The binder, an antibody Fv, covered an exposed loop and the neighbouring strands of the possible toxin-antitoxin stability system protein RelE. The loop offered polar side chains and backbone groups, while the strands carried a hydrophobic patch bordered by charged residues.

Target sequence: MKYDVEYSKTAVNTIKKMNSSTSKLIRTWIEKNLINTENPRIKGKALTSDLKGLWRYRVGDYRILAEIQDNKIVILILD

Starting design: VH: QVQLQQPGAELVKPGASVKLSCKASGYTSLAYISNWVKQRPGQGLEWIGNIRAFNGKINYNEKFKRKATLTVDTSSSTAYMQLSSLTSDDSAVYYCVRVDVFDGEDTYWGQGTLVTVSA VL: DIVMTQAAPSVSVTPGESVSISCRSSKSLDDPIHPIGLYWFLQRPGQSPQLLIYRVSNRASGVPDRFSGSGSGTAFTLRISRVEAEDVGVYYCLQSLDGKSTFGAGTKLELK

Backbone model:
């Protein structure tokens, strides 16, 4: 029912390279909207049918590519 | 502007292998899929396969599963396709095609590499 | 494997008139959640293909509004109104359901 969030190695490295205010903005948004959510899709947009299970979110000037799995959201790319 | 750079031509002998490259400039995201497309002279387009840069997943057209091997080097923004056991049927233009996953409309084509298999 | 059929190998049209190009899939491309991955490309003589239409009906950047796409399920259409000389070439549809893609055989547009 509730979804956990995992970060890919690429996503972690991207966050580590961000300045602290940008990093906090993105992490806070993910914590508020994705961690333990029952509705992982409500704030995002489904990608095309050749990319089933993949979703896009927007936070400020950043786009998040994510995969929604069984009770888990994997953050793939922050860009 | 985004550009995909492919070598213009490759002349190879039957039975050999060739590794085709496709280097992107002006594109800095990892949120892309690299596709490869074959076109024989005077013929239509034939999808070979693709590789997702963001997770490494590869899909092949069954016809090419034993012919083509797809890789990407994300640090150099370069996609590769190796064609093995070349025959005259492999003589064609090979296009790389990069698709950005976020917008769905950003599709970039290279100019193609003409592969000629000749004894 | 999904087969994409473009029944007409060529069409002839008088400049200024309209033409439709059909594309049919062997399997429904509909998905209850994700947009349909159906695309149209134009290859002009001597050039690489270029994207015209993505996700059935959306025009790519720089593509004139006289190009339009429609369809669902197994049947899709590209419509070109007020055909111009620059529209000459071969039109391909492409499906990409479930990560694998298939082109149609192409439809050549010629001027009368």
């Amino acid at each position: 029912m509730k979804y956990d969030v995992e970060y890919s190695k690429t996503a972690v490295n991207t966050i580590k390279k961000m300045n602290s205010s940008t990093s906090k903005l993105i992490r806070t948004w993910i914590e508020k909207n994705l961690i333990n959510t029952e509705n992982p899709r409500i704030k995002g947009k489904a990608l095309t049918s050749d990319l089933k299970g993949l979703w896009r979110y927007r936070v400020g000037d950043y786009r998040i590519l994510a995969e929604i799995q069984d009770n888990k959201i994997v953050i793939l790319i922050l860009d | 502007q985004v550009q995909l750079q492919q070598p213009g031509a490759e002349l190879v002998k039957p039975g050999a292998s060739v590794k085709l490259s496709c280097k992107a400039s002006g594109y800095t995201s990892l949120a892309y899929i690299s596709n490869w497309v074959k076109q024989r002279p005077g013929q239509g387009l034939e999808w070979i396969g693709n590789i997702r840069a963001f997770n490494g997943k590869i899909n092949y057209n069954e016809k090419f599963k034993r012919k083509a091997t797809l890789t990407v080097d994300t640090s150099s923004s370069t996609a590769y396709m190796q064609l093995s056991s070349l025959t005259s049927d492999d003589s064609a233009v090979y296009y790389c095609v990069r698709v950005d996953v976020f917008d769905g409309e950003d599709t970039y084509w290279g100019q193609g590499t003409l592969v000629t298999v000749s004894a | 494997d999904i087969v994409m059929t473009q029944a007409a190998p060529s069409v002839s049209v008088t400049p200024g008139e309209s033409v439709s190009i059909s594309c049919r899939s062997s399997k429904s491309l509909d998905d209850p959640i994700h947009p349909i991955g159906l695309y149209w490309f134009l290859q002009r003589p001597g050039q690489s293909p270029q994207l015209l239409i993505y996700r059935v009906s959306n025009r790519a950047s720089g593509v004139p509004d006289r190009f339009s796409g429609s369809g669902s399920g197994t049947a899709f259409t590209l419509r070109i109104s007020r055909v111009e000389a620059e529209d000459v070439g071969v039109y391909y549809c492409l499906q990409s359901l479930d990560g694998k893609s298939t082109f149609g055989a192409g439809t050549k547009l010629e001027l009368k």

Numbering is sequential along each chain and follows no antibody scheme. All structures and binding changes described here were predicted by computation rather than observed.

## Variant 1

The first variant changed heavy-chain Arg52 to Trp and Phe102 to His, and light-chain Ser96 to Asn and Asp98 to Asn. The predicted result was a setback. Heavy-chain Phe102 had lain against target Arg56, Arg63, Ile64, Leu65 and Asp79, whereas the smaller, more polar histidine met only Arg63 and hydrogen-bonded to Asp79. Light-chain Asn98 gave up a salt bridge to target Lys52 and a backbone hydrogen bond to Ser49. These losses may have outweighed the contacts gained at the other mutated positions.

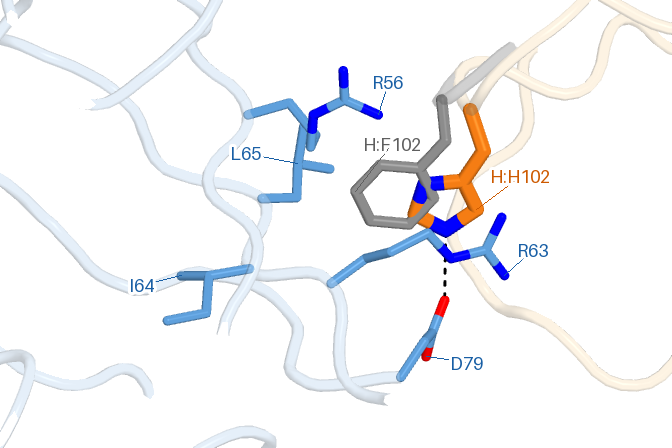
Heavy-chain Phe102 (gray) to His (orange), with target Arg56, Arg63, Ile64, Leu65 and Asp79 in blue. Throughout, dashed lines are the polar contacts of just the one model drawn; the description keeps to bonds found in a majority of the models.

## Variant 2

With heavy-chain Gly104 to Glu and light-chain Ser96 to Ala and Leu97 to Phe, the complex was predicted to be more stable than with the starting design. The larger light-chain Phe97 rested on target Ser49 and Lys52, which leucine had only grazed, and light-chain Gly99 gained a backbone hydrogen bond to target Asp50. The alanine stayed against Asp50, and the glutamate just reached target Thr48. Fuller coverage of the loop was a plausible cause, although no mutation was isolated. All three were carried forward.

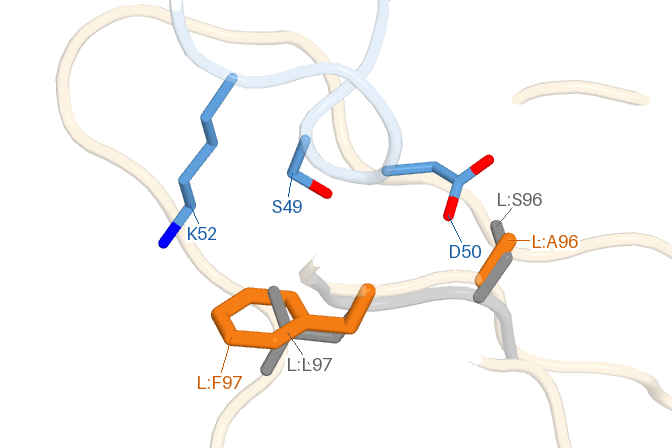
Light-chain Leu97 to Phe and Ser96 to Ala beside target Ser49, Asp50 and Lys52.

## Variant 3

The light-chain Gly99 to Asp variant was modelled as binding about as well as the best design so far. The glycine's backbone hydrogen bonds to target Asp50 disappeared, but the backbone of light-chain Phe97 bonded to that residue instead, perhaps compensating. Glycine was retained.

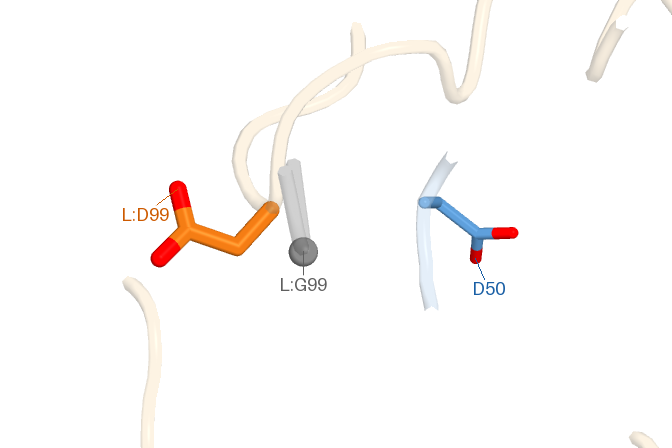
Light-chain Gly99 to Asp beside target Asp50.

## Variant 4

Adding heavy-chain Phe54 to Ala and Phe102 to Leu, with light-chain Leu29 to Ala and Asp31 to Leu, was expected to make binding much weaker. Heavy-chain Phe54 had covered the hydrophobic patch of target Leu54, Leu65, Leu76 and Ile77, but alanine reached only Leu76 and Ile77. Heavy-chain Leu102 also lost hold of target Leu65, and light-chain Leu31 could not form the salt bridge to target Lys52. Reduced nonpolar burial and the lost charge pair probably contributed.

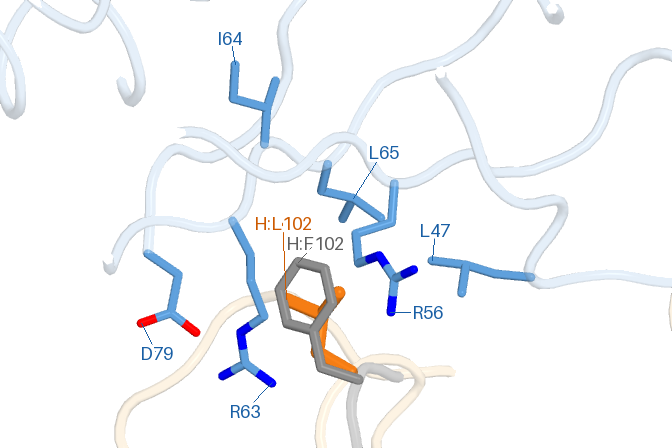
Heavy-chain Phe102 to Leu among target Arg56, Arg63, Ile64, Leu65 and Asp79.

## Variant 5

Heavy-chain Ile33 to Trp, with light-chain Ile33 to Met and His34 to Tyr, was predicted to perform worse than the best design so far. Light-chain His34 had nestled in the target loop, hydrogen-bonding to the backbone of Leu47 and Gly53. Tyrosine bonded to target Gly53 and Trp55 but lost Leu47, suggesting that the longer ring fitted less well. The tryptophan stayed on target Leu51, and the methionine added contact with target Arg41.

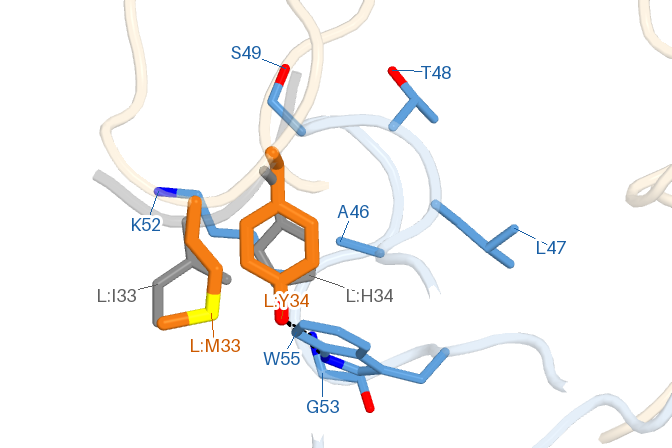
Light-chain His34 to Tyr and Ile33 to Met, with target Leu47, Lys52, Gly53 and Trp55.

## Variant 6

For heavy-chain Phe102 to Leu with light-chain His34 to Ile and Ala96 to Lys, estimated affinity was lower than that of the best design so far. Isoleucine, having no polar side-chain atoms, could not reproduce the histidine's hydrogen bonds to the target backbone. The leucine lost target Ile64 and Leu65. The lysine left target Asp50 without forming a salt bridge, a reminder that opposite charges also need suitable geometry.

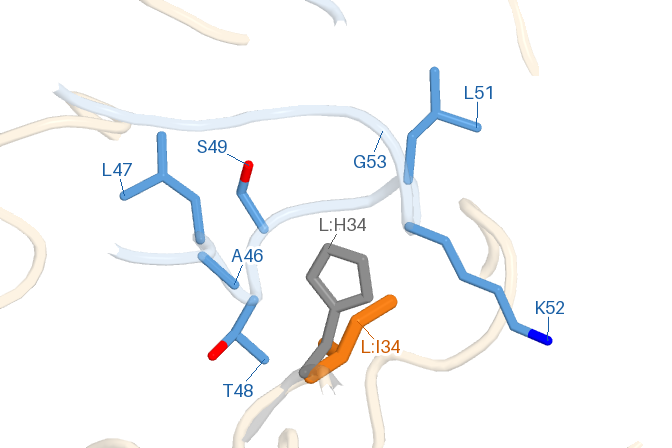
Light-chain His34 to Ile against the target loop, including Leu47, Thr48, Lys52 and Gly53.

## Variant 7

Light-chain Gly37 to Ser, made alone, was a predicted setback. Glycine had only skirted target Thr48 and Ser49, while serine hydrogen-bonded to Ser49 and Asp50. However, light-chain Gly99 lost its bond to the backbone of target Asp50, and heavy-chain Glu104 now lay near that like-charged residue. The new bonds apparently did not repay the disturbance around them.

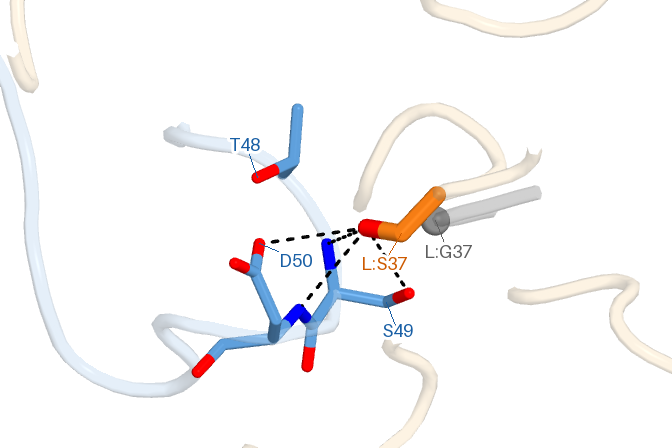
Light-chain Gly37 to Ser beside target Thr48, Ser49 and Asp50.

## Variant 8

Once the binder acquired heavy-chain Ser29 to Val and Asp103 to Glu, and light-chain Asp31 to Glu and Gly99 to Asn, the modelled complex was less stable. The glutamates preserved the salt bridges to target Arg63 and Lys52. Valine, however, lacked the hydroxyl that had bonded to target Asp79, and the asparagine lost the glycine's backbone bonds to target Asp50. These lost hydrogen bonds seemed the likelier cause.

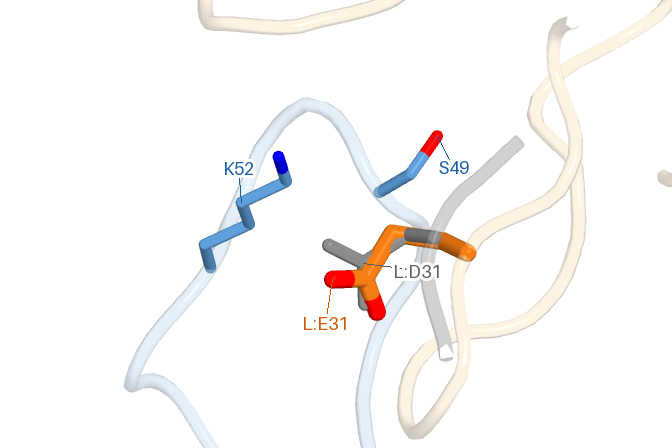
Light-chain Asp31 to Glu beside target Ser49 and Lys52.

## Variant 9

The heavy-chain Ile33 to Thr variant was computed to bind more strongly than the best design so far. Isoleucine had leaned on target Leu51, whereas the smaller threonine made no lasting contact. Heavy-chain Val101 gained target Leu47, but light-chain Asp98 lost its salt bridge to target Lys52 and heavy-chain Phe102 lost some contact. These changes did not clearly explain the gain. The threonine was carried forward.

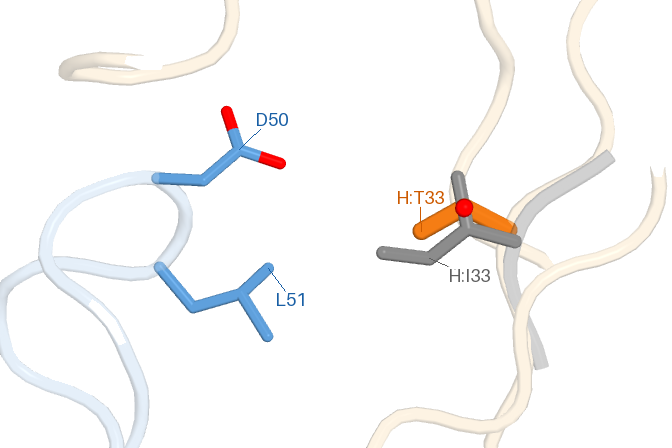
Heavy-chain Ile33 to Thr near target Asp50 and Leu51.

## Variant 10

Adding light-chain Ile36 to Val was expected to leave binding essentially unchanged. Either side chain merely brushed target Ser49, so the methyl group removed probably did little at the interface. The mutation was not adopted from this variant.

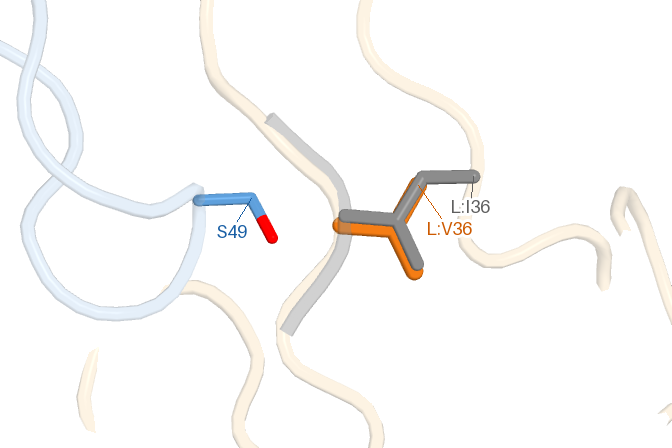
Light-chain Ile36 to Val near target Ser49.

## Variant 11

Heavy-chain Phe54 to Tyr and Phe102 to Leu, with light-chain Ile33 to Val, was predicted to perform far worse than the best design so far. Each new side chain kept its predecessor's target partners, so the contacts did not explain the size of the drop. A hydroxyl on the hydrophobic patch, or looser packing by the smaller leucine and valine, may have been costly.

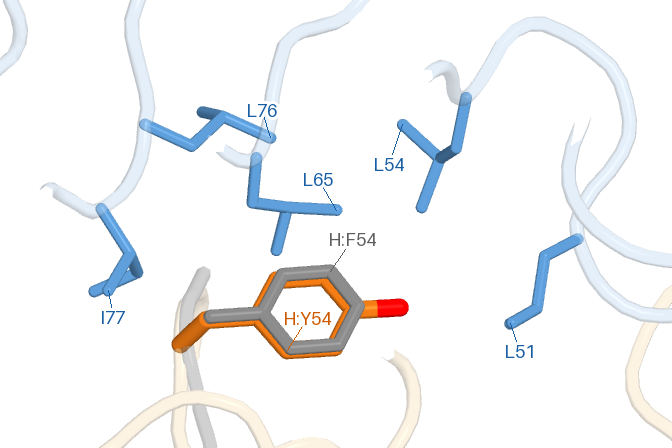
Heavy-chain Phe54 to Tyr over target Leu51, Leu54, Leu65, Leu76 and Ile77.

## Variant 12

With heavy-chain Phe54 to Val and Phe102 to Leu, and light-chain Asp31 to Tyr and His34 to Tyr, estimated affinity fell far below that of the best design so far. The valine no longer reached target Leu54 or Leu65, and the leucine also lost Leu65. In the light chain, the tyrosines forfeited the salt bridge to target Lys52 and the hydrogen bonds to Leu47 and Gly53. The hold on the strands and on the loop thus seemed to loosen together.

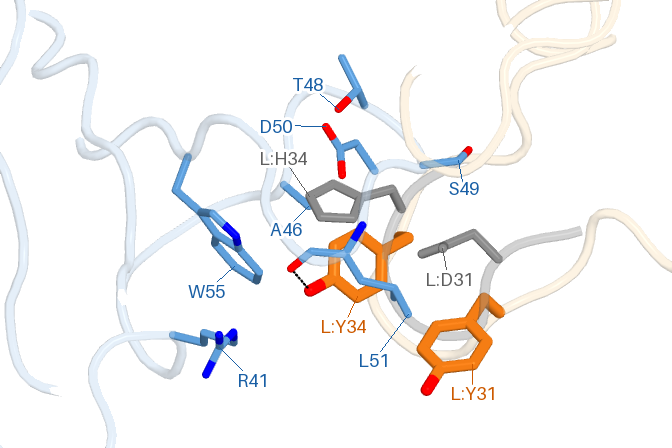
Light-chain His34 to Tyr and Asp31 to Tyr, with target Arg41, Ala46, Ser49 and Trp55.

## Variant 13

Heavy-chain Phe102 to Ser was combined with light-chain Leu29 to Arg, Ile36 to His and Arg55 to Lys. The computed result was a setback. Serine scarcely touched the target where the ring had covered Arg56, Arg63 and Leu65, while the mutated light-chain positions gained no contacts. Heavy-chain Asp100 and Asp103 formed new salt bridges with target arginines, but these apparently could not replace the lost packing.

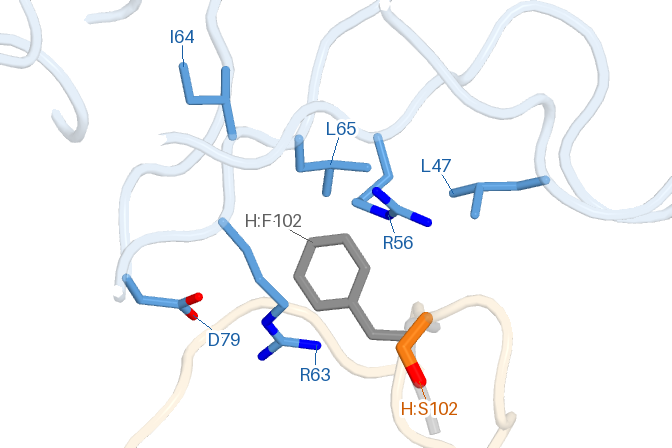
Heavy-chain Phe102 to Ser among target Leu47, Arg56, Arg63 and Leu65.

## Variant 14

Given heavy-chain Leu30 to Gly and Phe54 to Met, and light-chain Leu29 to Phe and Tyr39 to Ile, the complex was predicted to be much less stable. The flexible methionine kept target Leu65 and Ile77 but lost Leu54 and Leu76, and the glycine all but released Ile77. The mutated light-chain positions lost only marginal contacts, although light-chain His34 also lost its bonds to the target backbone. Uncovering the hydrophobic patch was probably part of the cost.

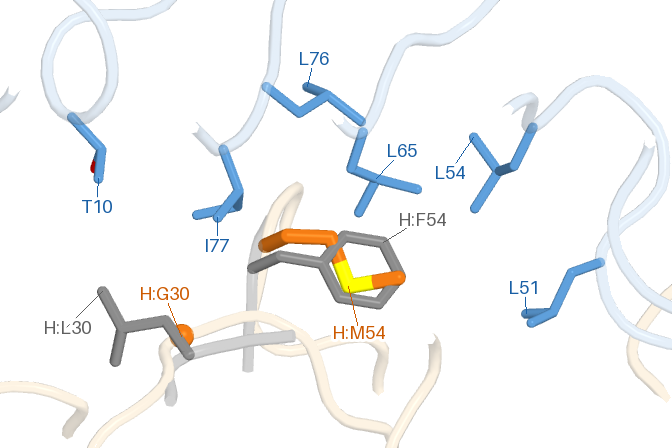
Heavy-chain Phe54 to Met and Leu30 to Gly over target Leu54, Leu65, Leu76 and Ile77.

## Variant 15

The variant with heavy-chain Gly56 to Leu and Asp106 to Asn, and light-chain Ile33 to Met and Ile36 to Val, was predicted to bind more strongly than the best design so far. The longer methionine reached target Arg41 while keeping Trp55, and heavy-chain Glu104 gained a hydrogen bond to target Thr48. Neither mutated heavy-chain position made steady contact, and the valine had been neutral alone. The methionine may have helped, but it was never isolated and had also appeared in the unsuccessful variant 5. All four mutations were kept.

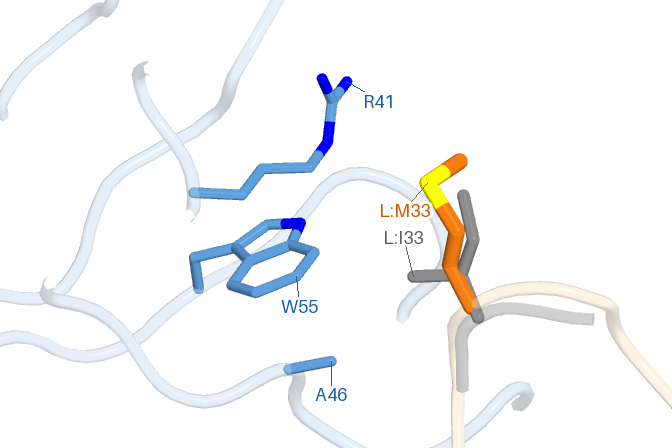
Light-chain Ile33 to Met beside target Arg41, Ala46 and Trp55.

## The resulting design

Variant 15 was the best overall, with predicted binding far better than at the start. It carried heavy-chain Thr33, Leu56, Glu104 and Asn106, and light-chain Met33, Val36, Ala96 and Phe97.

Final design: VH: QVQLQQPGAELVKPGASVKLSCKASGYTSLAYTSNWVKQRPGQGLEWIGNIRAFNLKINYNEKFKRKATLTVDTSSSTAYMQLSSLTSDDSAVYYCVRVDVFDEENTYWGQGTLVTVSA VL: DIVMTQAAPSVSVTPGESVSISCRSSKSLDDPMHPVGLYWFLQRPGQSPQLLIYRVSNRASGVPDRFSGSGSGTAFTLRISRVEAEDVGVYYCLQAFDGKSTFGAGTKLELK

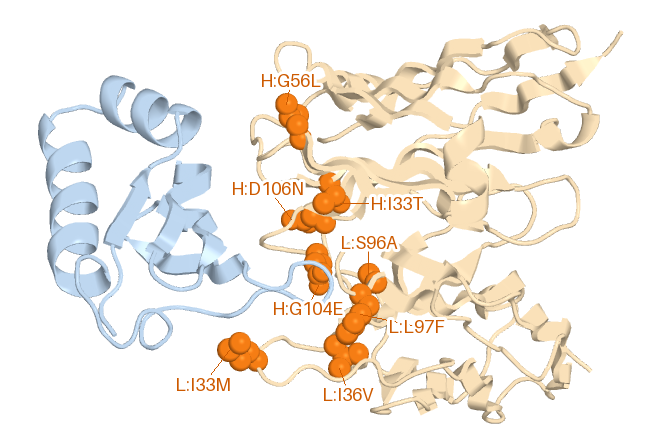
The final complex, with the target pale blue, the binder pale orange and side chains differing from the start as orange spheres.

On the target's strands, the predictions favored large nonpolar rings: heavy-chain Phe54 on the hydrophobic patch, and heavy-chain Phe102 against target Arg56, Arg63 and Leu65. Every variant replacing either fared worse, and every large drop included the former, though always alongside other mutations. At the rim, the favored designs kept heavy-chain Ser29 bonded to target Asp79, and acids at heavy-chain 103 and light-chain 31 facing target Arg63 and Lys52.

On the target's loop, the predictions favored light-chain His34 for its hydrogen bonds to the backbone, and an aromatic side chain at light-chain 97 as part of a combined change. Single mutations supported glycine over serine at light-chain 37 and threonine over isoleucine at heavy-chain 33. The changes to avoid were shrinking the heavy-chain rings or making them polar, replacing the histidine, and adding hydrogen bonds at the expense of existing backbone pairing.